Target, A-type ATP synthase subunit F from unclassified Candidatus Bathyarchaeota: MEIALVAEKDTVTCFKLAGLKRVYSVKNAGEAEKLVNELLKESNLGVILIAERFIDQIHGMMDKIAERKYPLIIPIPGMLAPAAVKTDFIVELIRRKTGVEVKL

Starting design, a 92-residue minibinder: SSAEEMIKSAEELSKVVNKELEKIDDELKEDKKELKKFIKKMDKAVEIMKEQGEGDDEDGKKAIILIIIHMSLFLIRNLQKIKEKAKKKKKQ

Predicted structure:
């Protein structure tokens, strides 16, 4: 199963540099909706990561998507700089936001 | 590897957030339900990445790490929003 990303240019660039092969840059929610429609025709996708700013436009389609087991439509936040990517970052973020210590 | 460590962190985060959601008042039931749906999708996505991460693809490992970080940030941020909403209701 493959993983695709649908997001704005900066986010796409970040994931592309990290080695994600299936990345799609869109300028607006309308383009995102059209692209997701095309991707849903594929039988080989397990996950579509989509920038959260586009998710409201896609919600109308999600009832039809729910009839399927895959792909999983997963919203993600805006762009993170690659240099900020560390395991300790996630643990520290959890601790700061929830007050709960997560053991790795 | 760092990808394996990140996968384990995601699995732990999923458990921690589920526990935190159980502590939140059922008056926010719909908010809790929506975040629980995300958690289920995240868990399934992590399982897909575990299957792929066993293949020694260095590019795939870097992508897995970045994907997990973004999903984790979405999850944490939305948990915080629910907690803040719960606090506002108690003050009112």
């Amino acid at each position: 199963m493959e993983i695709a990303l649908v997001a704005e240019k900066d986010t796409v660039t970040c994931f592309k540099l990290a080695g994600l092969k299936r990345v799609y840059s869109v300028k607006n929610a309308g383009e995102a909706e059209k692209l997701v429609n095309e991707l849903l025709k594929e039988s080989n996708l397990g996950v579509i990561l989509i920038a959260e700013r586009f998710i409201d436009q896609i919600h109308g389609m999600m009832d039809k998507i729910a009839e399927r087991k895959y792909p999983l439509i997963i919203p993600i936040p805006g762009m993170l700089a690659p240099a900020a990517v560390k395991t300790d970052f996630i643990v520290e973020l959890i601790r700061r936001k929830t007050g709960v210590e997560v053991k790795l | 590897s760092s990808a394996e460590e990140m996968i384990k962190s995601a699995e732990e985060l999923s458990k921690v957030v589920n526990k935190e959601l159980e502590k939140i008042d059922d008056e926010l039931k719909e908010d809790k339900k929506e975040l629980k749906k995300f958690i289920k999708k995240m868990d399934k996505a992590v399982e897909i990445m575990k299957e792929q991460g066993e293949g020694d693809d260095e590019d795939g490992k870097k992508a897995i790490i970045l994907i997990i970080i973004h999903m984790s940030l979405f999850l944490i941020r939305n948990l915080q929003k629910i907690k803040e909403k719960a606090k506002k209701k108690k003050k009112q």

The site is largely hydrophobic. Binder helix 2 lies against strands carrying target Ile3, Leu72 and Ile74. Helix 3 runs from target Ala18 and Phe15 to target Pro77 and Glu52, while helix 1 meets the target's C-terminal region. All structures and outcomes here are computed predictions, untested by experiment.

Each mutant is made from, and compared with, the best design so far, called the parent. Residues belong to the binder unless marked as the target's.

## Mutant 1

Problem. Glu20 touches target Val100; Phe74, target Glu52, Pro75, Ile76 and Pro77; and Ile76, target Leu93, Ile94 and Lys97. Does changing Glu20 to Phe, Phe74 to Arg and Ile76 to Val sacrifice predicted binding strength?

Solution. Yes, predicted strength falls sharply, and the parent stays. The binder cannot be placed reliably. Putting a charge against a mostly nonpolar patch may be responsible, though no mutation is isolated.

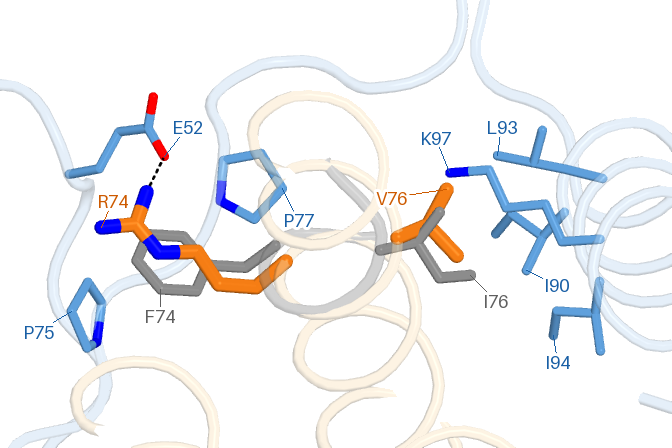
Phe74 to Arg and Ile76 to Val, with old side chains gray, new ones orange and target residues, including Glu52, Pro75 and Ile94, blue. These views use one predicted model apiece and draw its polar contacts as dashes; the text counts only contacts that most of the models share.

## Mutant 2

Problem. Phe38 rests on target Ile74 and Pro75, Lys41 hydrogen-bonds to the backbone of target Ile73, and Leu73 meets target Leu80 and Leu93. Is changing Phe38 to Trp, Lys41 to Arg and Leu73 to Lys predicted to be affinity-enhancing, affinity-reducing or affinity-neutral?

Solution. Strongly affinity-reducing in the prediction, with no dependable pose. The larger ring may crowd the target strand, or lysine may suit its leucine neighbours poorly.

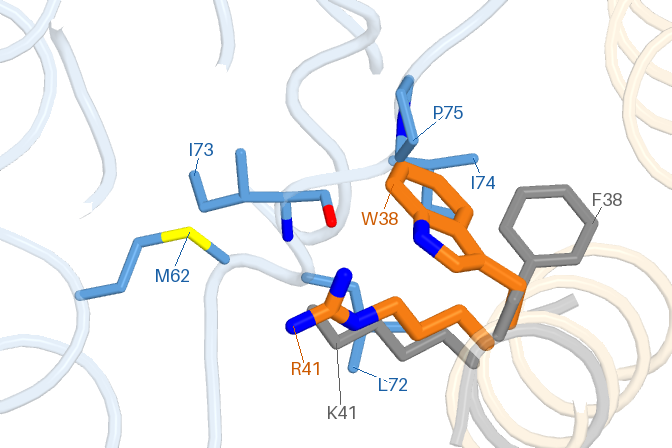
Phe38 to Trp and Lys41 to Arg, overlaid on the parent's pose near target Ile73, Ile74 and Pro75.

## Mutant 3

Problem. Ala63 touches target Leu20 and shares a backbone-to-backbone hydrogen bond with target Ala18. Could Ala63 to Leu give a tighter predicted hold?

Solution. No, the predicted hold is far looser, and the binder's position becomes uncertain. Backbones this close probably leave no room for leucine.

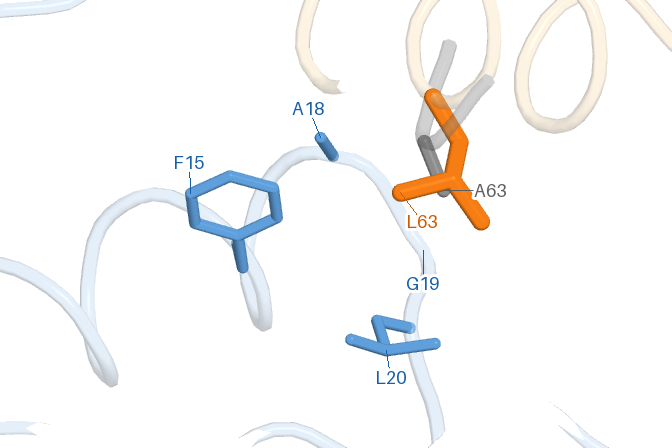
Ala63 to Leu beside target Phe15, Ala18, Gly19 and Leu20.

## Mutant 4

Problem. Glu12 touches target Val102, Phe38 covers target Ile74 and Pro75, and Arg77 forms a salt bridge with target Glu52. Does changing Glu12 to Leu, Phe38 to Ala and Arg77 to Gln undermine the parent's predicted binding?

Solution. Yes, severely, and no trustworthy complex emerges. Removing the ring's packing or the charge pair could each explain it.

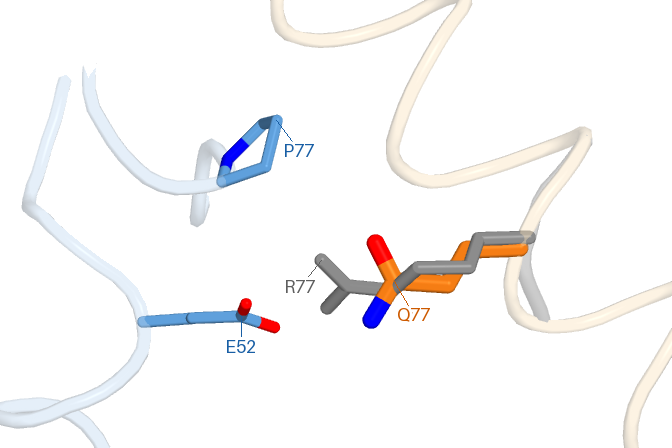
Arg77 to Gln, overlaid on the parent's pose near target Glu52 and Pro77.

## Mutant 5

Problem. Val16 meets target Val100, Phe74 covers the patch around target Pro75, and Leu79 grazes target Thr98. Does changing Val16 to Phe, Phe74 to Val and Leu79 to Tyr sacrifice predicted strength?

Solution. Yes, much predicted strength is lost, and the pose is unresolved. Valine may be too short to replace Phe74, although either new ring could also interfere.

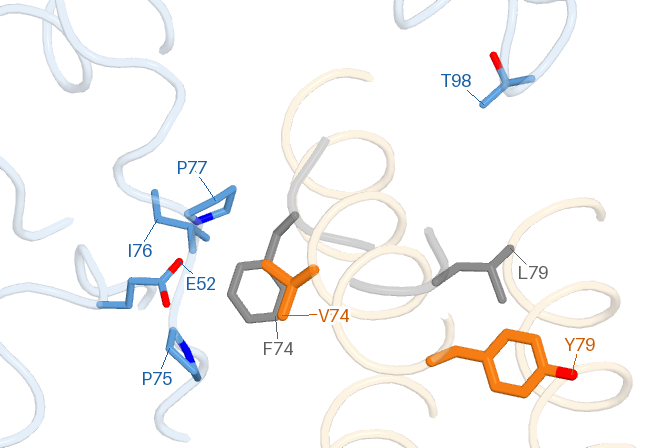
Phe74 to Val and Leu79 to Tyr with target Pro75, Pro77 and Thr98.

## Mutant 6

Problem. Asp59 brushes target Ala18 and Gly19. Ile67 contacts target Ile3, Phe15 and Leu49, and His70 contacts target Phe15, Ile76, Pro77 and Leu80. Categorise Asp59 to Tyr, Ile67 to Phe and His70 to Met by their joint effect on predicted affinity.

Solution. They are predicted to be strongly affinity-reducing. No contacts can be read reliably, but overfilling the space around Ile67 is one possible cause.

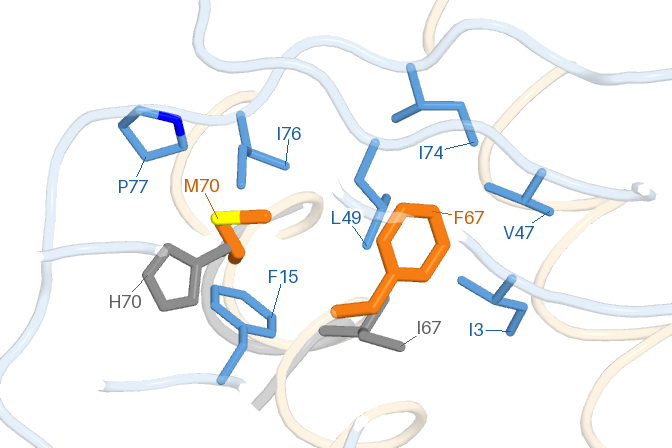
His70 to Met and Ile67 to Phe, overlaid on the parent's pose near target Ile3, Phe15 and Leu49.

## Mutant 7

Problem. Glu12 meets target Val102; Lys41, target Ile73 and Ile74; and Ile48, target Met1, Gly46 and Tyr70. Could Glu12 to Gln, Lys41 to Glu and Ile48 to Thr tighten the predicted hold?

Solution. No, the modelled hold is much looser, without a credible pose, so the starting design remains the parent. Glutamate cannot donate lysine's hydrogen bond, and threonine offers less nonpolar surface than isoleucine; either might matter.

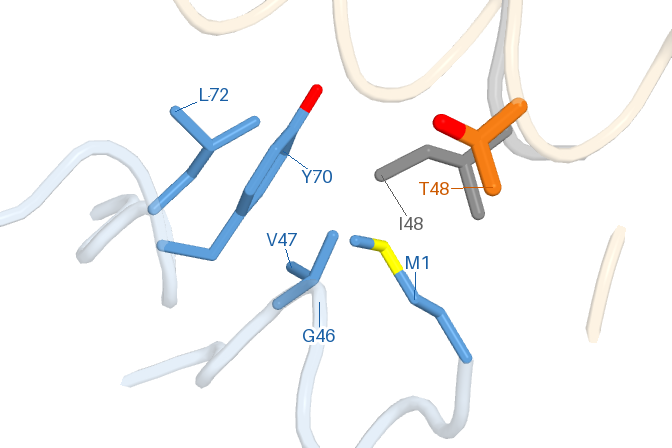
Ile48 to Thr, overlaid on the parent's pose near target Met1, Gly46 and Tyr70.

## Mutant 8

Problem. Lys41 bonds to the backbone of target Ile73 and touches target Ile74, Lys44 rests on target Leu72, and Asp59 skims target Ala18 and Gly19. Does changing Lys41 to Asn, Lys44 to Gln and Asp59 to Arg undermine what the parent does well?

Solution. No, it is predicted to build on it, and this mutant becomes the parent. Asn41 gives up the hydrogen bond but contacts target Leu72 and Ile74. Gln44 keeps target Leu72, and Arg59 only brushes target Lys16, Ala18 and Gly19. Neutral amides may suit the hydrophobic strand better than charges, but the credit cannot be divided.

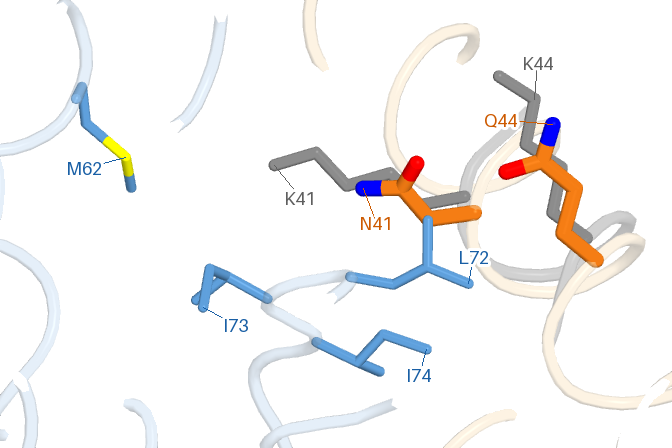
Lys41 to Asn and Lys44 to Gln beside target Leu72, Ile73 and Ile74.

## Mutant 9

Problem. His70 sits among target Phe15, Ile76, Pro77 and Leu80. Does His70 to Phe sacrifice predicted binding strength?

Solution. No, predicted strength improves, and the mutation joins the parent. Phe70 keeps target Phe15, Ile76 and Pro77 and exchanges target Leu80 for Met79. Leu73 also leaves target Leu80. A nonpolar ring probably suits this pocket because it retains histidine's flat shape without burying nitrogens that need hydrogen-bond partners.

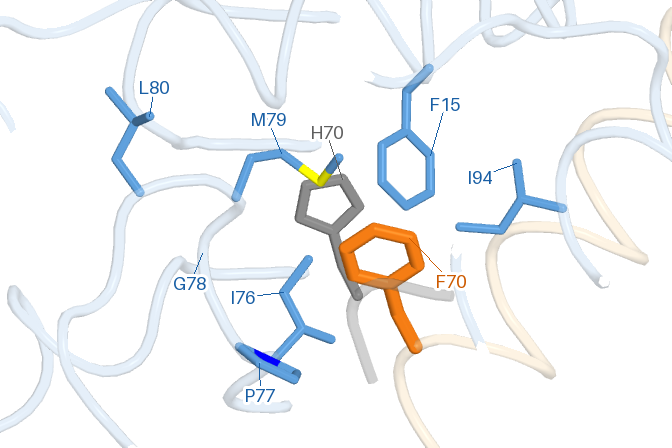
His70 to Phe among target Phe15, Ile76, Pro77 and Met79.

## Mutant 10

Problem. Lys62 now lies against target Ala18 and Thr98. Categorise the predicted effect of Lys62 to Arg on affinity.

Solution. It is computed to be affinity-neutral, so the parent keeps lysine. Arg62 retains target Thr98 but loses target Ala18, suggesting that either long, positive side chain serves here.

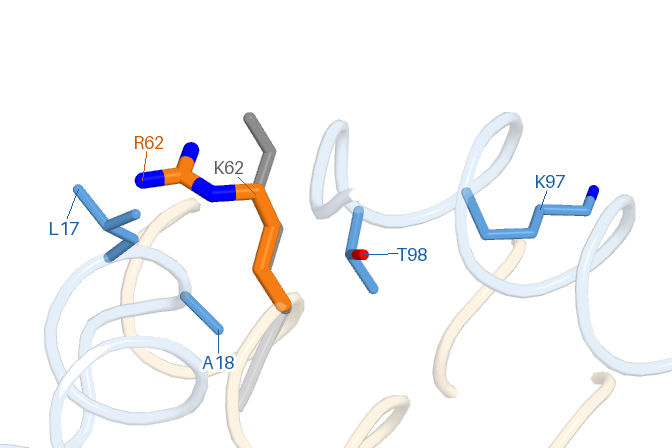
Lys62 to Arg near target Ala18 and Thr98.

## Mutant 11

Problem. Leu66 nestles among target Cys14, Phe15, Ala18 and Ile94. Could Leu66 to Gln give a tighter predicted hold?

Solution. No, a far looser hold is expected. Gln66 keeps only target Phe15, the binder shifts, and Lys62 loses target Ala18. A polar amide probably pays for shedding water here while failing to replace leucine's packing.

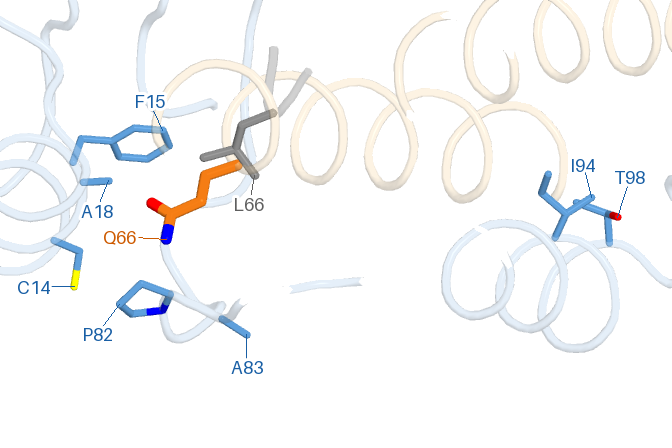
Leu66 to Gln among target Cys14, Phe15, Ala18 and Ile94.

## Mutant 12

Problem. In the parent, Arg59 touches target Gly19; Lys62, target Ala18 and Thr98; and Leu73, target Pro77 and Ile90. Does changing Arg59 to Lys, Lys62 to Arg and Leu73 to Gln undermine predicted binding?

Solution. No, the mutant keeps pace in the prediction, without replacing the parent. The binder moves: Lys59 keeps target Gly19, Arg62 meets target Ala18, Gln73 only grazes target Pro77 and Leu80, and binder Ile76 gains target Leu93. Leu73 seems dispensable here, perhaps because the new contact compensates.

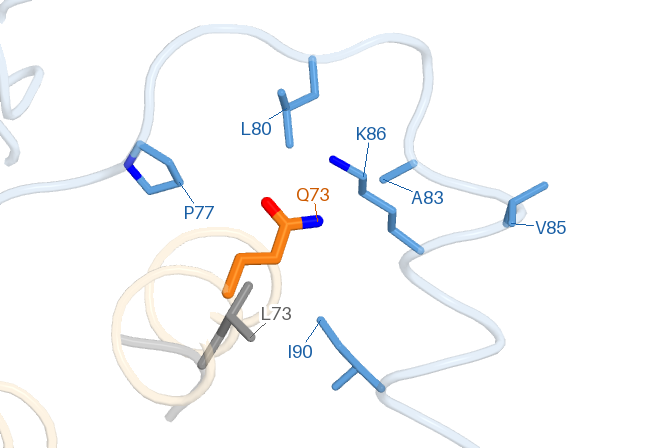
Leu73 to Gln near target Pro77, Leu80 and Ile90.

## Mutant 13

Problem. Arg59 rests on target Gly19. Does Arg59 to Lys alone sacrifice predicted strength?

Solution. No, predicted strength is roughly preserved, and the parent stays. Lys59 makes the same loop contact, which apparently does not require arginine.

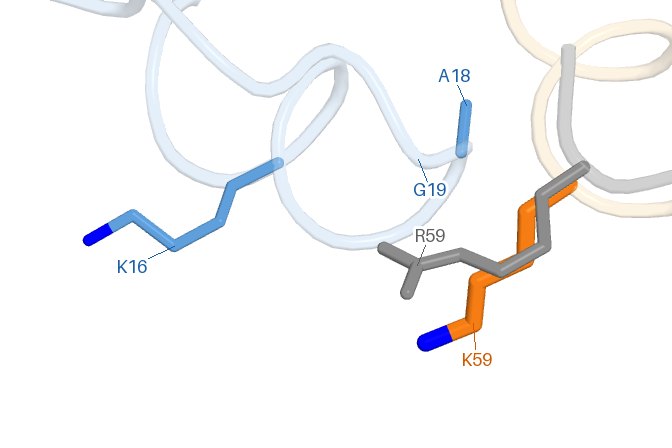
Arg59 to Lys beside target Lys16, Ala18 and Gly19.

## Mutant 14

Problem. Phe38 covers target Ile74 and Pro75, Met49 meets target Ile3, and Leu73 meets target Pro77 and Ile90. Categorise the predicted effect of Phe38 to Trp, Met49 to Tyr and Leu73 to Ala.

Solution. The set is modelled as strongly affinity-reducing, with no reliable placement. Trp38 also appears in mutant 2, which hints at crowding, but both mutants alter Leu73 too, and Tyr49 adds bulk of its own.

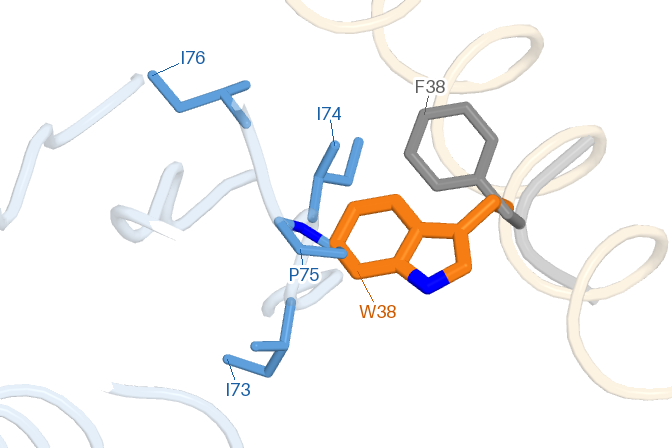
Phe38 to Trp, overlaid on the parent's pose near target Ile74 and Pro75.

## Mutant 15

Problem. Gln44 touches target Leu72; Leu73, target Pro77 and Ile90; and Phe74, target Glu52, Pro75 and Pro77. Could Gln44 to Tyr, Leu73 to Lys and Phe74 to Met tighten the predicted hold?

Solution. No, the predicted hold is far looser. Yet Tyr44 adds target Gly46, Val47 and Tyr70, Met74 adds target Ile76, and helix 2 gains further contacts. Lys73 keeps only target Ile90, and Ile67 loses target Ile3. These mixed changes do not explain so large a drop.

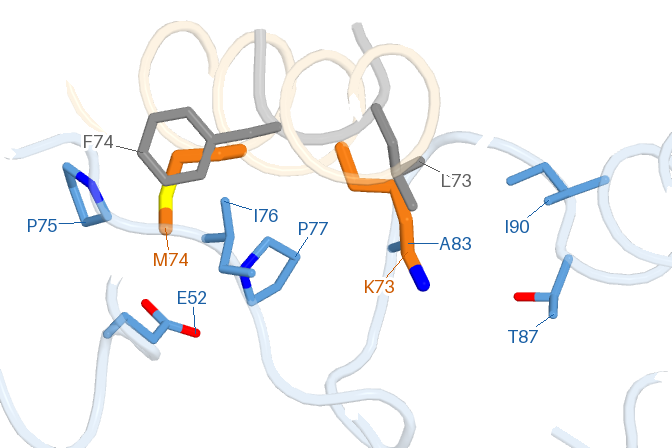
Leu73 to Lys and Phe74 to Met near target Glu52, Pro75, Pro77 and Ile90.

## Mutant 16

Problem. Ile67 contacts target Ile3, Phe15 and Leu49; Ile69, target Ile94; and Phe74, target Glu52, Pro75 and Pro77. Does changing Ile67 to Phe, Ile69 to Met and Phe74 to Ile undermine predicted binding?

Solution. Yes, greatly, leaving no convincing pose. Every replacement is hydrophobic, so shape probably matters as well as polarity, though the responsible position is unknown.

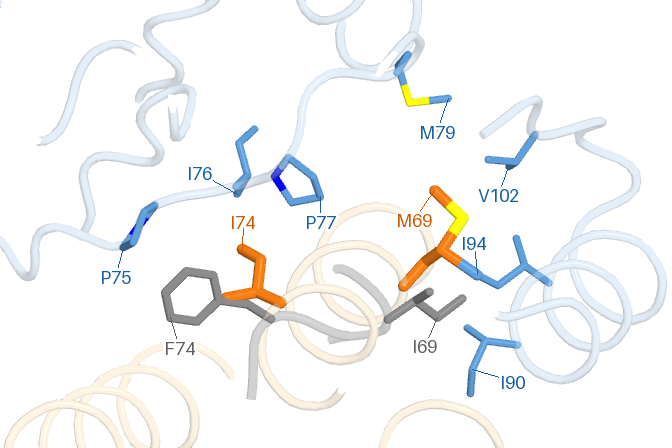
Phe74 to Ile and Ile69 to Met near target Pro75, Pro77 and Ile94.

## Mutant 17

Problem. Asp57, in a loop, has no lasting target contact. Ile65 meets target Lys97 and Thr98, and Ile69 meets target Ile94. Does changing Asp57 to Glu, Ile65 to Val and Ile69 to Phe sacrifice predicted strength?

Solution. No, computed strength is about the same, and the parent is kept. Glu57 forms a salt bridge with target Lys21, Val65 loses steady contact, and Phe69 reaches target Leu104. Gains and losses may cancel, or all may be minor.

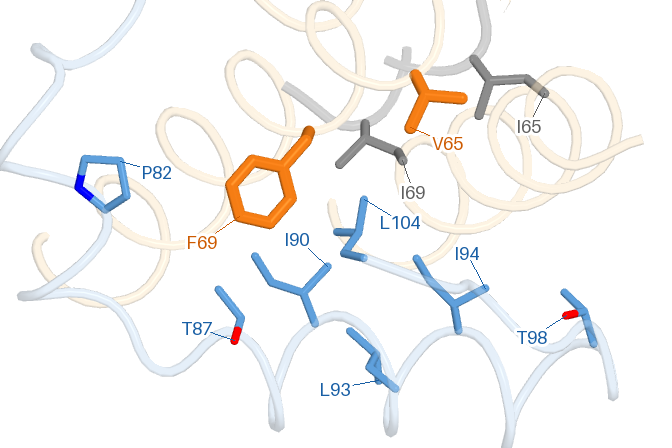
Ile69 to Phe and Ile65 to Val near target Ile94, Thr98 and Leu104.

## Mutant 18

Problem. Leu66 contacts target Cys14, Phe15, Ala18 and Ile94; Phe70, target Phe15, Ile76, Pro77 and Met79; and Phe74, target Glu52, Pro75 and Pro77. Categorise the predicted effect of Leu66 to Phe, Phe70 to Leu and Phe74 to Lys.

Solution. The prediction is strongly affinity-reducing, with the binder's position unsettled. Reshaping successive turns of helix 3 while adding a charge probably spoils its fit to the hydrophobic surface.

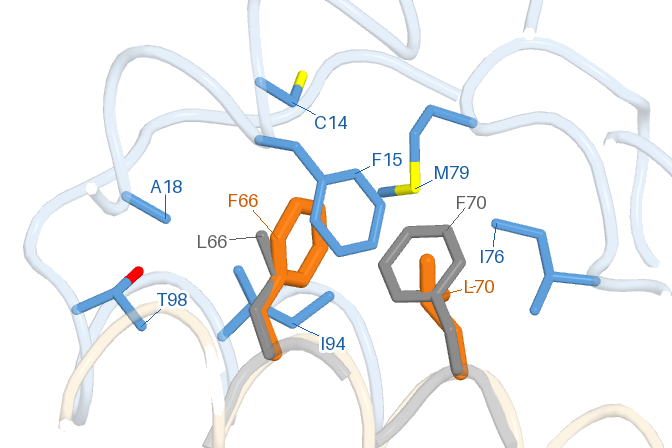
Leu66 to Phe and Phe70 to Leu near target Phe15, Ile76 and Ile94.

## What the target wants

The best design is mutant 9, which carries Lys41 to Asn, Lys44 to Gln, Asp59 to Arg and His70 to Phe. It is predicted to bind better than the start, with a confidently modelled interface.

Final sequence: SSAEEMIKSAEELSKVVNKELEKIDDELKEDKKELKKFIKNMDQAVEIMKEQGEGDDERGKKAIILIIIFMSLFLIRNLQKIKEKAKKKKKQ

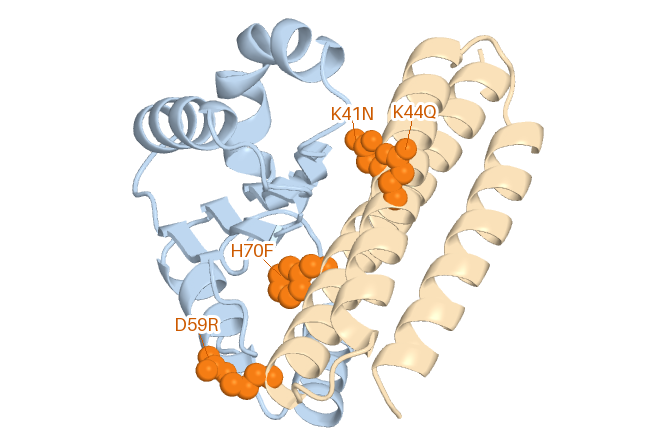
The final complex, with the target pale blue, the binder pale orange and side chains that differ from the start as orange spheres.

The predictions favor a closely fitted, nonpolar face on helix 3. Single mutations give the clearest lessons: small alanine over leucine at 63, against the target backbone; leucine over polar glutamine at 66; and phenylalanine over histidine at 70, with the last two both meeting target Phe15.

Less directly, they favor keeping Phe38, Ile48, Met49, Ile67 and Phe74 against the target's strands, and Arg77 paired with target Glu52. Every mutant altering these fares far worse, but always with other mutations present. Neutral amides at 41 and 44 are favored together with a positive residue at 59, while positions 57, 62, 65, 69 and 73 tolerate some variation.

The predictions argue against bulk at 63, polarity at 66 and, more tentatively, larger rings at 38 and 67 or removal of the ring at 74.